# Nanobody substitutions at the interface with a GFA family protein

## Sequences and site

Target, a GFA family protein from Alphaproteobacteria (possibly one domain of it): MQILTGGCACGALRYQVRAAVIDAGYCHCLLCQRTTGAPVLAWASIPIEGVAYVAGTPSVYRSSAWGERRFCGTCGAQIDYRDREAPTSVSINIATLDEPGAIPPARHIFTAHRLPWFEVADDLPRHDAGA

Starting nanobody (VHH): QVQLQESGGGLVQAGGSLRLSCAASGSDVENRFNGWYRQAPGKQRELLASIALYDVTTYADSVKDRFTISRDNAKNTVYLQINSLKPEDTAVYYCNSAPIDSPSSKRGYWGQGTQVTVSS

Co-folded model of the target and the binder:
């Protein structure tokens, strides 16, 4: 199995992915928009034991009663999301991978909050909220 | 267990108004995606309005001048005010509650629906 690598913009955080991606998608939700400043976030879900930070310790933003978003405290790059009440997987932000083109999203979630000027031209399934 | 109960539907003449309510139990409406949908016979269920984090609202183009979504966190209830009703608004109206940002919707719930019938 290939090890995927990635990190933040400044190099302070580095991680490795040592397990297969089990799901991937585009999230249009308000939190993804607000925490990144981008209209959409592409994520990949990986078993939690398959992701390890090999340099640095991420800062944590608790975005809901169960959700955590981890980011670089130095450069601000948001790296992952995890559900503290269902801690079997972690969602890595695909664009933080060194080779992000290797993991294409398979669906759109939270399209109820899609910005009206931003549309992705594909035939992937769309979900108004989570899948 | 979480339950959503819609109410406020009924028969109304064209041009009239109704206020639909979605009362939640077992989960707070605050800090969630709450949506109102409708489904006419033989049609797909369509999202009409949503309210989410920071009380940010969205509306389908077909209803945005006539419908208003709101929520009352103290009463744990989401409302849909539906004004200037037309016969084509006739449908079963459903409320939905979902986590705001979870890729998995294990905490997503639907109500049983309330009928709205608009006579010409």
């Amino acid at each position: 199995m290939q090890i995927l690598t990635g990190g933040c913009a400044c190099g302070a955080l580095r991680y490795q992915v040592r397990a297969a991606v089990i799901d991937a998608g585009y999230c249009h939700c308000l939190l993804c928009q607000r925490t990144t400043g981008a209209p959409v976030l592409a994520w990949a879900s990986i078993p939690i034991e398959g992701v390890a930070y090999v340099a640095g310790t991420p800062s944590v933003y608790r975005s809901s009663a169960w959700g955590e978003r981890r980011f670089c405290g130095t450069c601000g790059a948001q790296i992952d999301y995890r559900d503290r009440e269902a801690p079997t997987s972690v969602s890595i932000n695909i664009a933080t991978l060194d080779e992000p083109g290797a993991i294409p999203p398979a669906r759109h979630i939270f399209t109820a909050h899609r910005l009206p000027w931003f549309e992705v031209a594909d035939d992937l399934p769309r979900h108004d909220a989570g899948a | 267990q979480v339950q959503l109960q819609e109410s406020g539907g009924g028969l109304v003449q064209a041009g009239g108004s109704l206020r639909l309510s979605c009362a939640a139990s077992g989960s707070d409406v605050e800090n969630r995606f709450n949506g109102w949908y409708r489904q006419a016979p033989g049609k797909q269920r369509e999202l009409l309005a949503s309210i989410a984090l920071y009380d940010v609202t969205t509306y389908a183009d077909s209803v945005k001048d006539r419908f208003t979504i709101s929520r009352d966190n103290a009463k744990n209830t989401v409302y849909l005010q539906i004004n200037s009703l037309k016969p084509e608004d006739t449908a079963v109206y459903y409320c939905n509650s979902a986590p705001i940002d979870s890729p998995s919707s294990k905490r997503g719930y639907w109500g049983q629906g309330t009928q709205v019938t608009v006579s010409s």

Numbering runs sequentially along each chain rather than by an antibody scheme. All structures and binding effects described here are predicted by computation, and none is measured.

In the starting complex, the binder's CDR3 lies against target L31, W43, W66 and Y81, with salt bridges to target R69, D83 and E85. CDR2 meets target L30, L31, R34 and H113, while F33 of CDR1 rests on target A112, H113 and A129. Framework residues Y37 and L47 reach target D128.

All substitutions are in the binder. Each design is compared with its parent, the best sequence up to that point, beginning with the starting nanobody.

## CDR2 and the central contacts of CDR3

With S50->E and I100->L installed, the nanobody is predicted to be an inferior binder, and the parent is retained. In the parent, S50 of CDR2 grazes target A112 and H113, and I100 of CDR3 rests against target L31. The variant cannot be placed reliably, so its contacts are unknown. Either the larger, charged residue at 50 or the altered branching at 100 could be responsible.

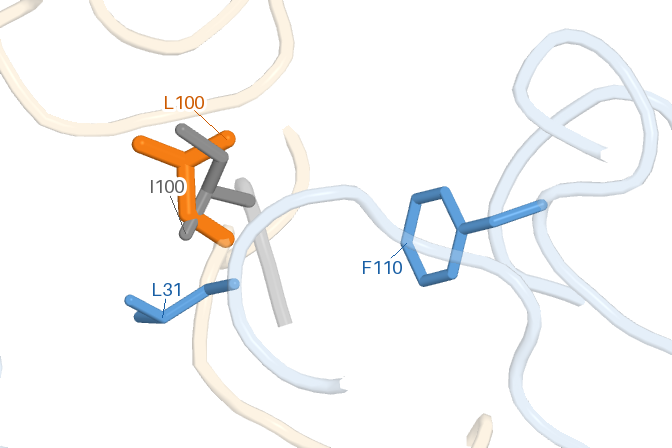
I100->L beside target L31 and F110, with the old side chain in gray, the new one in orange and target residues in blue. Only one of the repeated predictions is pictured each time, with dashes for its possible hydrogen bonds; the text goes by what most predictions agree on, which may be fewer bonds.

The computed effect of D101->V with R107->Y is strongly detrimental, and neither is kept. Binder D101 hydrogen-bonds to target S63 and Y81 and pairs with target R69, while binder R107 pairs with target D83 and E85. No dependable binding geometry emerges for the variant. Neither replacement can form a salt bridge, which plausibly explains the loss, although their shares cannot be separated.

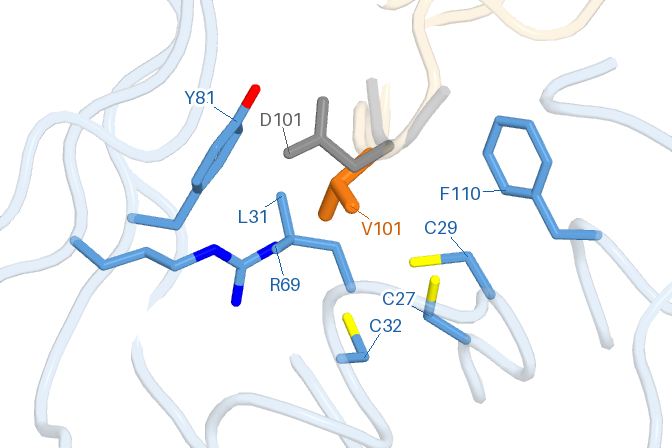
D101->V among target C27, C29, L31, C32, R69, Y81 and F110.

Benchmarked against the parent, the T58->D variant ranks lower for predicted binding and is set aside. T58 of CDR2 only skims target A112 and H113, and the variant's position on the target is uncertain. A carboxylate is costly to strip of water and may find no compensating partner here.

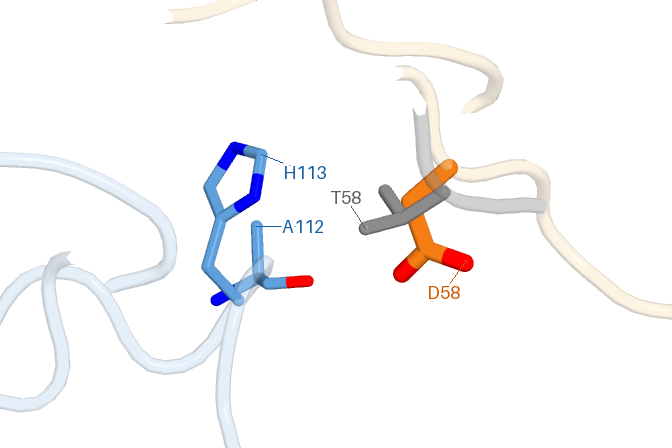
T58->D next to target A112 and H113.

## The H113 patch and the target's C-terminal end

F33->W makes predicted binding essentially no different, so phenylalanine stays. The indole keeps the CDR1 contacts with target A112, H113 and A129, reaches F110 and hydrogen-bonds to H113. The patch appears to accommodate a larger aromatic ring, but the added contacts bring no clear gain.

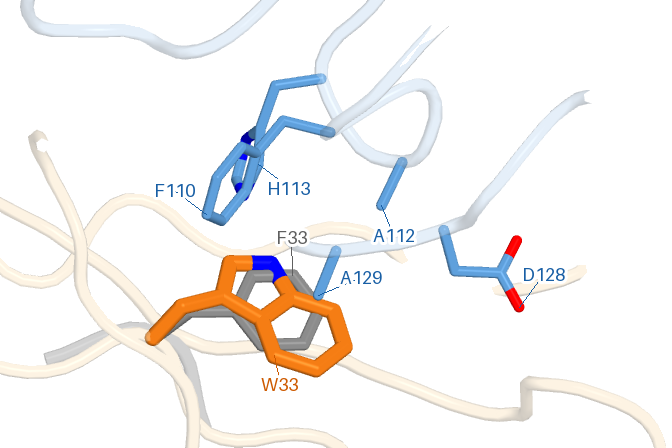
F33->W with target F110, A112, H113, D128 and A129.

With S105->V installed, the nanobody is expected to be a roughly equivalent binder, and the parent is unchanged. The CDR3 serine hydrogen-bonds to the backbone of target A131, whereas valine merely brushes target D83 and G130. Binder F33 meanwhile gains target F110. The hydrogen bond to the probably mobile chain end may be worth little, or the new contact may offset its loss.

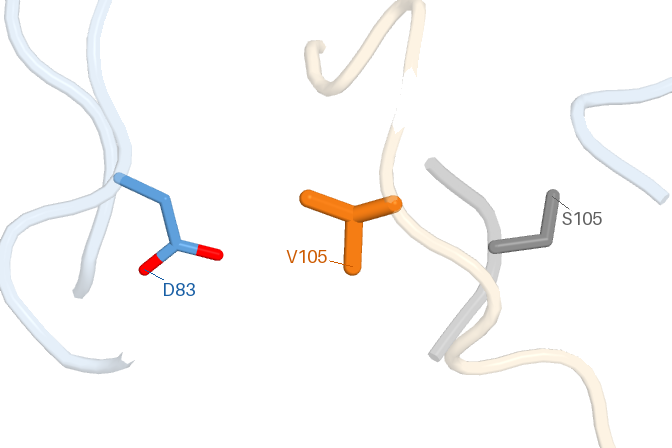
S105->V near target D83, with the old binder superposed on the new pose.

The predicted effect of R32->I with T58->V is favorable, and this design becomes the parent. In CDR1, R32 has only a glancing contact with target W66, and I32 has no persistent partner. V58 settles against target H113, which threonine only skims. Binder N31 gains target W66, and binder F33 and A98 gain target F110, although binder R107 loses its salt bridge to target E85. Exchanging a hydroxyl for a methyl at 58 may suit the histidine ring, consistent with the poor result for aspartate, but neither substitution is tested alone.

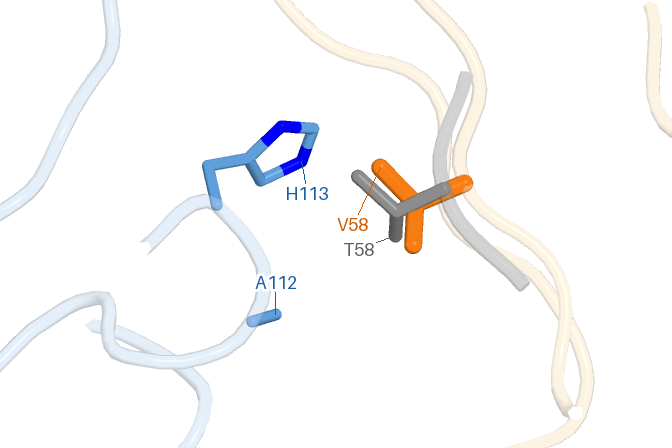
T58->V next to target A112 and H113.

Compared with this parent, the A52->L variant ranks far lower for predicted binding and is discarded. The methyl group of A52 in CDR2 lies directly against target H113. Leucine yields no trustworthy pose, which suggests that there is too little room for it.

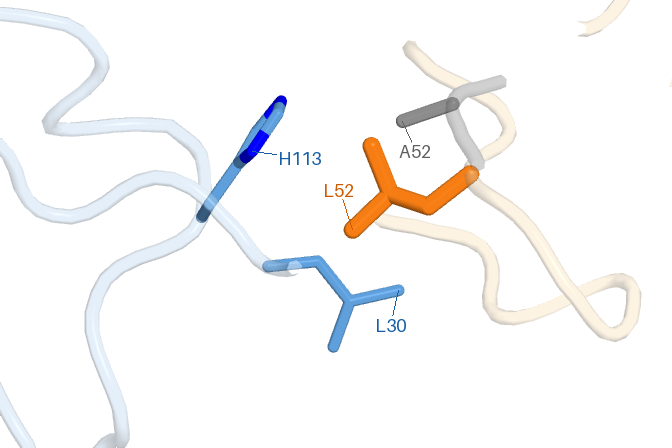
A52->L with target L30 and H113.

## The W43 pocket and the F110–H113 surface

P103->L makes predicted binding stronger and is carried forward. In the parent, this CDR3 proline touches target Y81 and makes a backbone hydrogen bond to target W43. Leucine gives up that bond but lies against target C27, W43 and Y81, probably filling a hydrophobic pocket more completely. The surrounding contacts also shift: binder I100 meets target C29, and binder D28 and K106 take over from N31 at target W66.

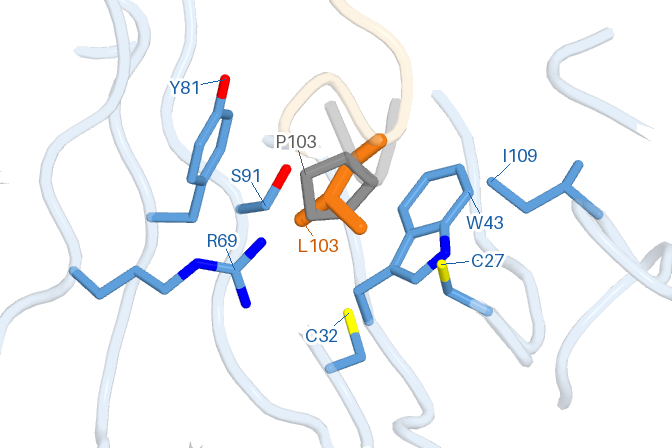
P103->L among target C27, C32, W43, R69, Y81, S91 and I109.

With F33->L installed, the nanobody is predicted to be a far inferior binder, so the parent stands. Phenylalanine spans target F110, A112, H113 and A129, but leucine retains only F110 and H113. Binder L53 and I100 also lose target L30 and C29, respectively, while binder S104 gains a hydrogen bond to target D83. Given the tolerance for tryptophan, this patch seems to need a broad, flat ring.

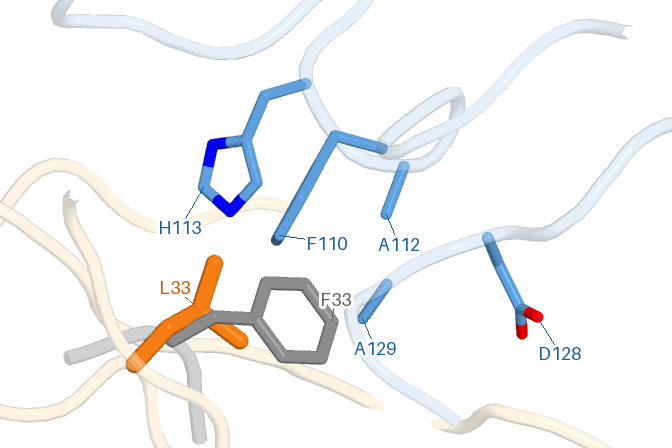
F33->L with target F110, A112, H113, D128 and A129.

The modelled effect of S50->Y with A52->N is severely detrimental, and the pair is dropped. In this parent, S50 hydrogen-bonds to target H113, and A52 sits against the same residue. The variant has no well-defined placement. Both substitutions add bulk, so crowding is a reasonable inference that agrees with the earlier enlargements at these positions, though neither can be singled out.

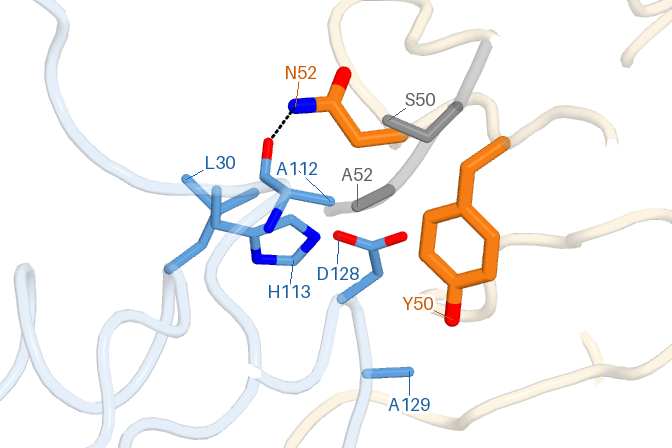
S50->Y and A52->N with target L30, A112, H113, D128 and A129.

## The C29–R34 segment

Against the parent, the I100->E variant ranks higher for predicted binding and replaces it. Isoleucine touches target C29, whereas glutamate reaches both C29 and F110. Binder Y54, V56 and R107 gain target L30, H113 and W66, respectively. Binder D28 and K106 leave W66, and K106 loses a salt bridge to target D83. The longer side chain may bridge the surface better, but E100 forms no salt bridge, and the contacts establish no role for its charge.

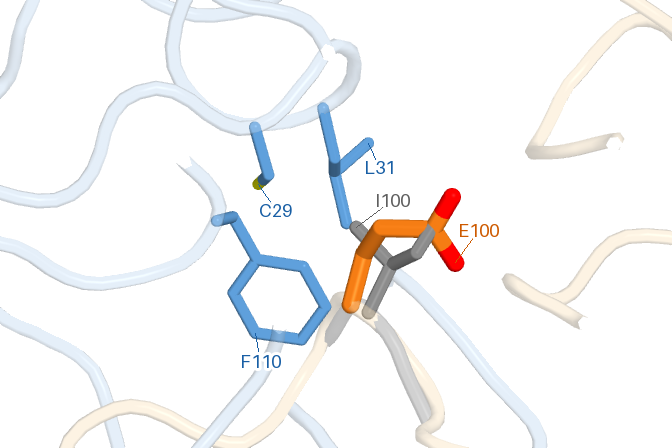
I100->E with target C29, L31 and F110.

E100->G makes predicted binding much weaker, and glutamate is retained. Glycine comes only marginally close to target C29, L31 and F110. Binder V56 loses target H113, binder D101 loses target W66, and binder R107 loses its salt bridge to target E85. Removing the side chain probably leaves a gap and may also loosen CDR3.

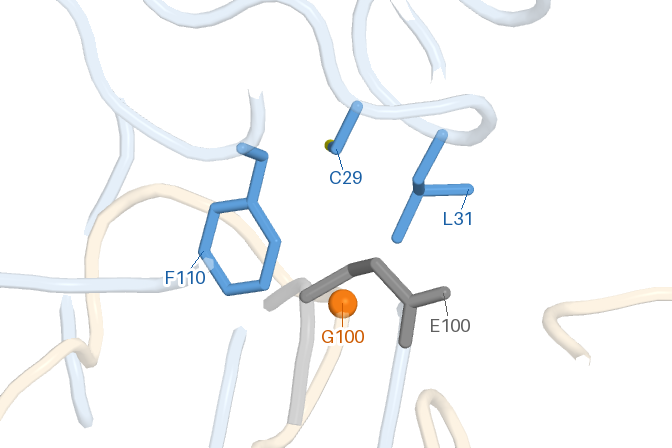
E100->G with target C29, L31 and F110.

With Y54->S installed, the nanobody is expected to be a markedly poorer binder, and the substitution is not kept. The CDR2 tyrosine lies against target L30 and R34, which serine scarcely reaches. Binder A52 and V56 lose target H113, and binder L53 loses target L30. New contacts, including a hydrogen bond from binder E100 to the backbone of target L30, apparently do not compensate. The ring likely supports the whole loop by covering the leucine and arginine side chains.

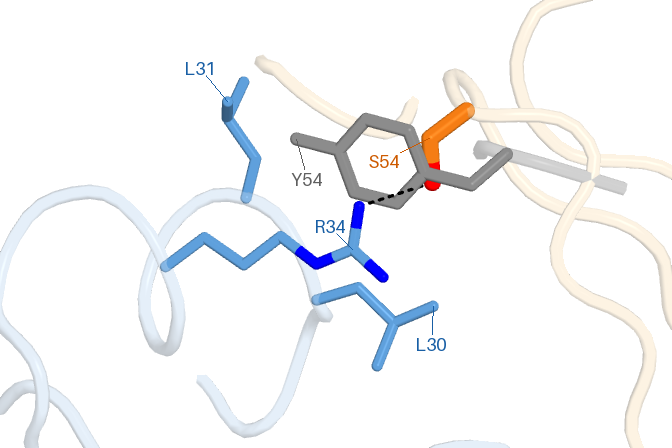
Y54->S with target L30, L31 and R34.

The predicted effect of E100->V is detrimental, leaving the parent in place. Valine keeps target C29 but falls short of F110. Binder Y54 and V56 lose target L30 and H113, respectively, and binder S105 loses a hydrogen bond to target D83. Valine thus resembles isoleucine, suggesting that reach matters more than hydrophobicity at this position.

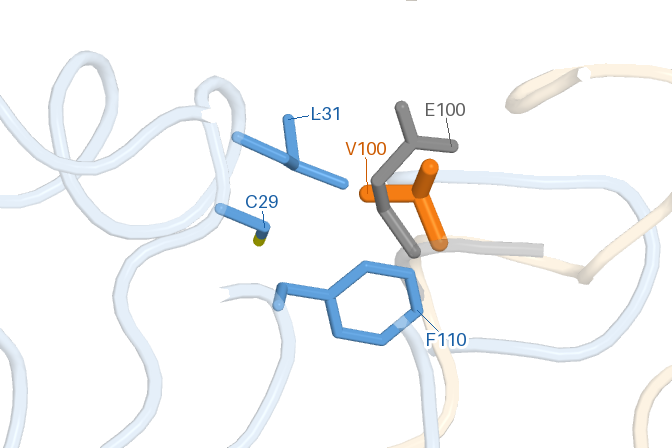
E100->V with target C29, L31 and F110.

## The acidic edge and the CDR1 contact

Relative to the parent, the R107->D variant ranks lower for computed binding and is not adopted. Binder R107 rests on target W66 and forms salt bridges with target D83 and E85. Aspartate loses these interactions and only grazes target G130 and A131, and the hydrogen bond from binder S105 to target D83 also disappears. A short, negative side chain is presumably a poor match for this acidic edge.

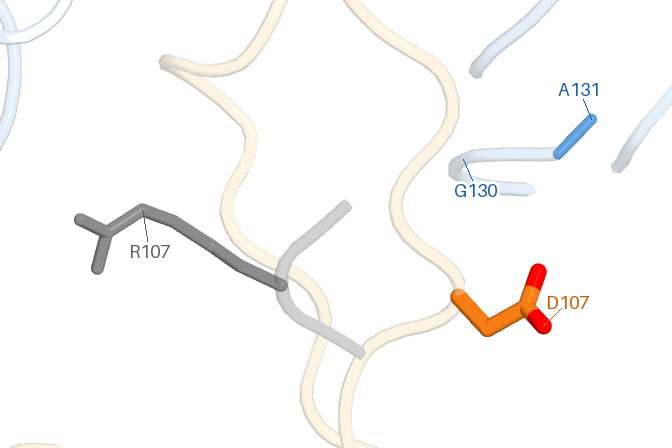
Binder R107->D near target G130 and A131, with the old binder superposed on the new pose.

F33->L, now in the parent carrying E100, makes predicted binding weaker and is not kept. Leucine again holds target F110 and H113 but misses A112 and A129, while binder A52 gains target L30. The penalty is smaller than before, but both backgrounds favor the aromatic ring.

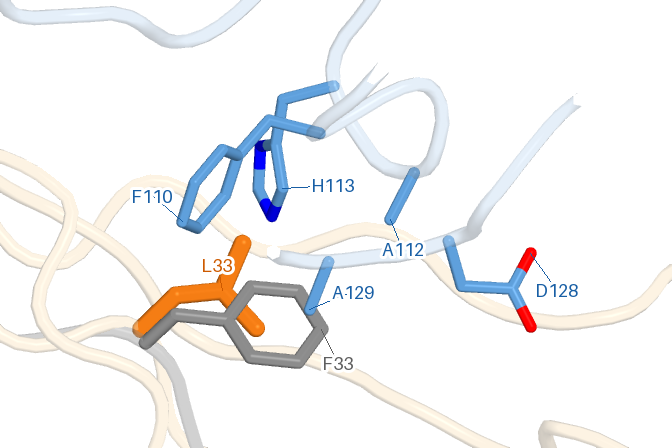
F33->L in the E100 background, with target F110, A112, H113, D128 and A129.

## The final complex

The best design combines R32->I, T58->V, I100->E and P103->L. It is predicted to bind far better than the starting nanobody, with moderate confidence in the modelled interface.

Final sequence: QVQLQESGGGLVQAGGSLRLSCAASGSDVENIFNGWYRQAPGKQRELLASIALYDVTVYADSVKDRFTISRDNAKNTVYLQINSLKPEDTAVYYCNSAPEDSLSSKRGYWGQGTQVTVSS

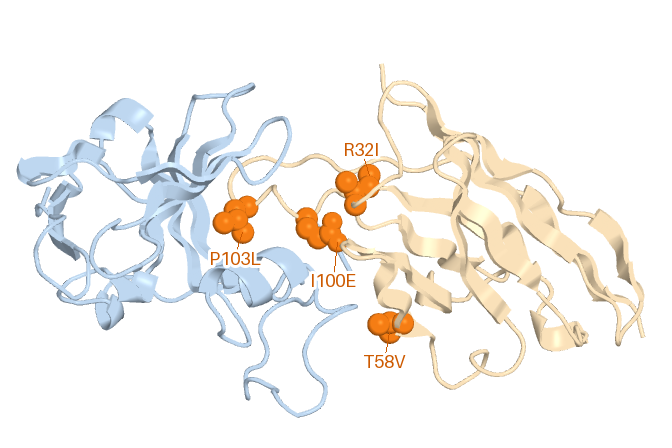
The whole final complex, with the target in pale blue, the binder in pale orange and side chains that differ from the start as orange spheres.

## What the target wants from a binder

Around target H113, the predictions favor an aromatic residue at binder position 33, with small residues at 50 and 52. Valine suits position 58, although its benefit is seen only together with I32. Tyrosine is preferred to serine at 54, where it covers target L30 and R34.

In CDR3, the predictions favor glutamate at 100, spanning target C29 and F110, and leucine at 103, in the pocket lined by target C27, L41, W43, Y81 and S91. They also support keeping binder D101 opposite target R69, S63 and S64, and binder R107 opposite target D83 and E85. The case for D101 rests on its contacts and on a paired substitution.

The changes to avoid, on these predictions, are added bulk at 50 and 52, loss of the rings at 33 and 54, a short side chain at 100, aspartate at 58 or 107, and joint removal of the charges at 101 and 107.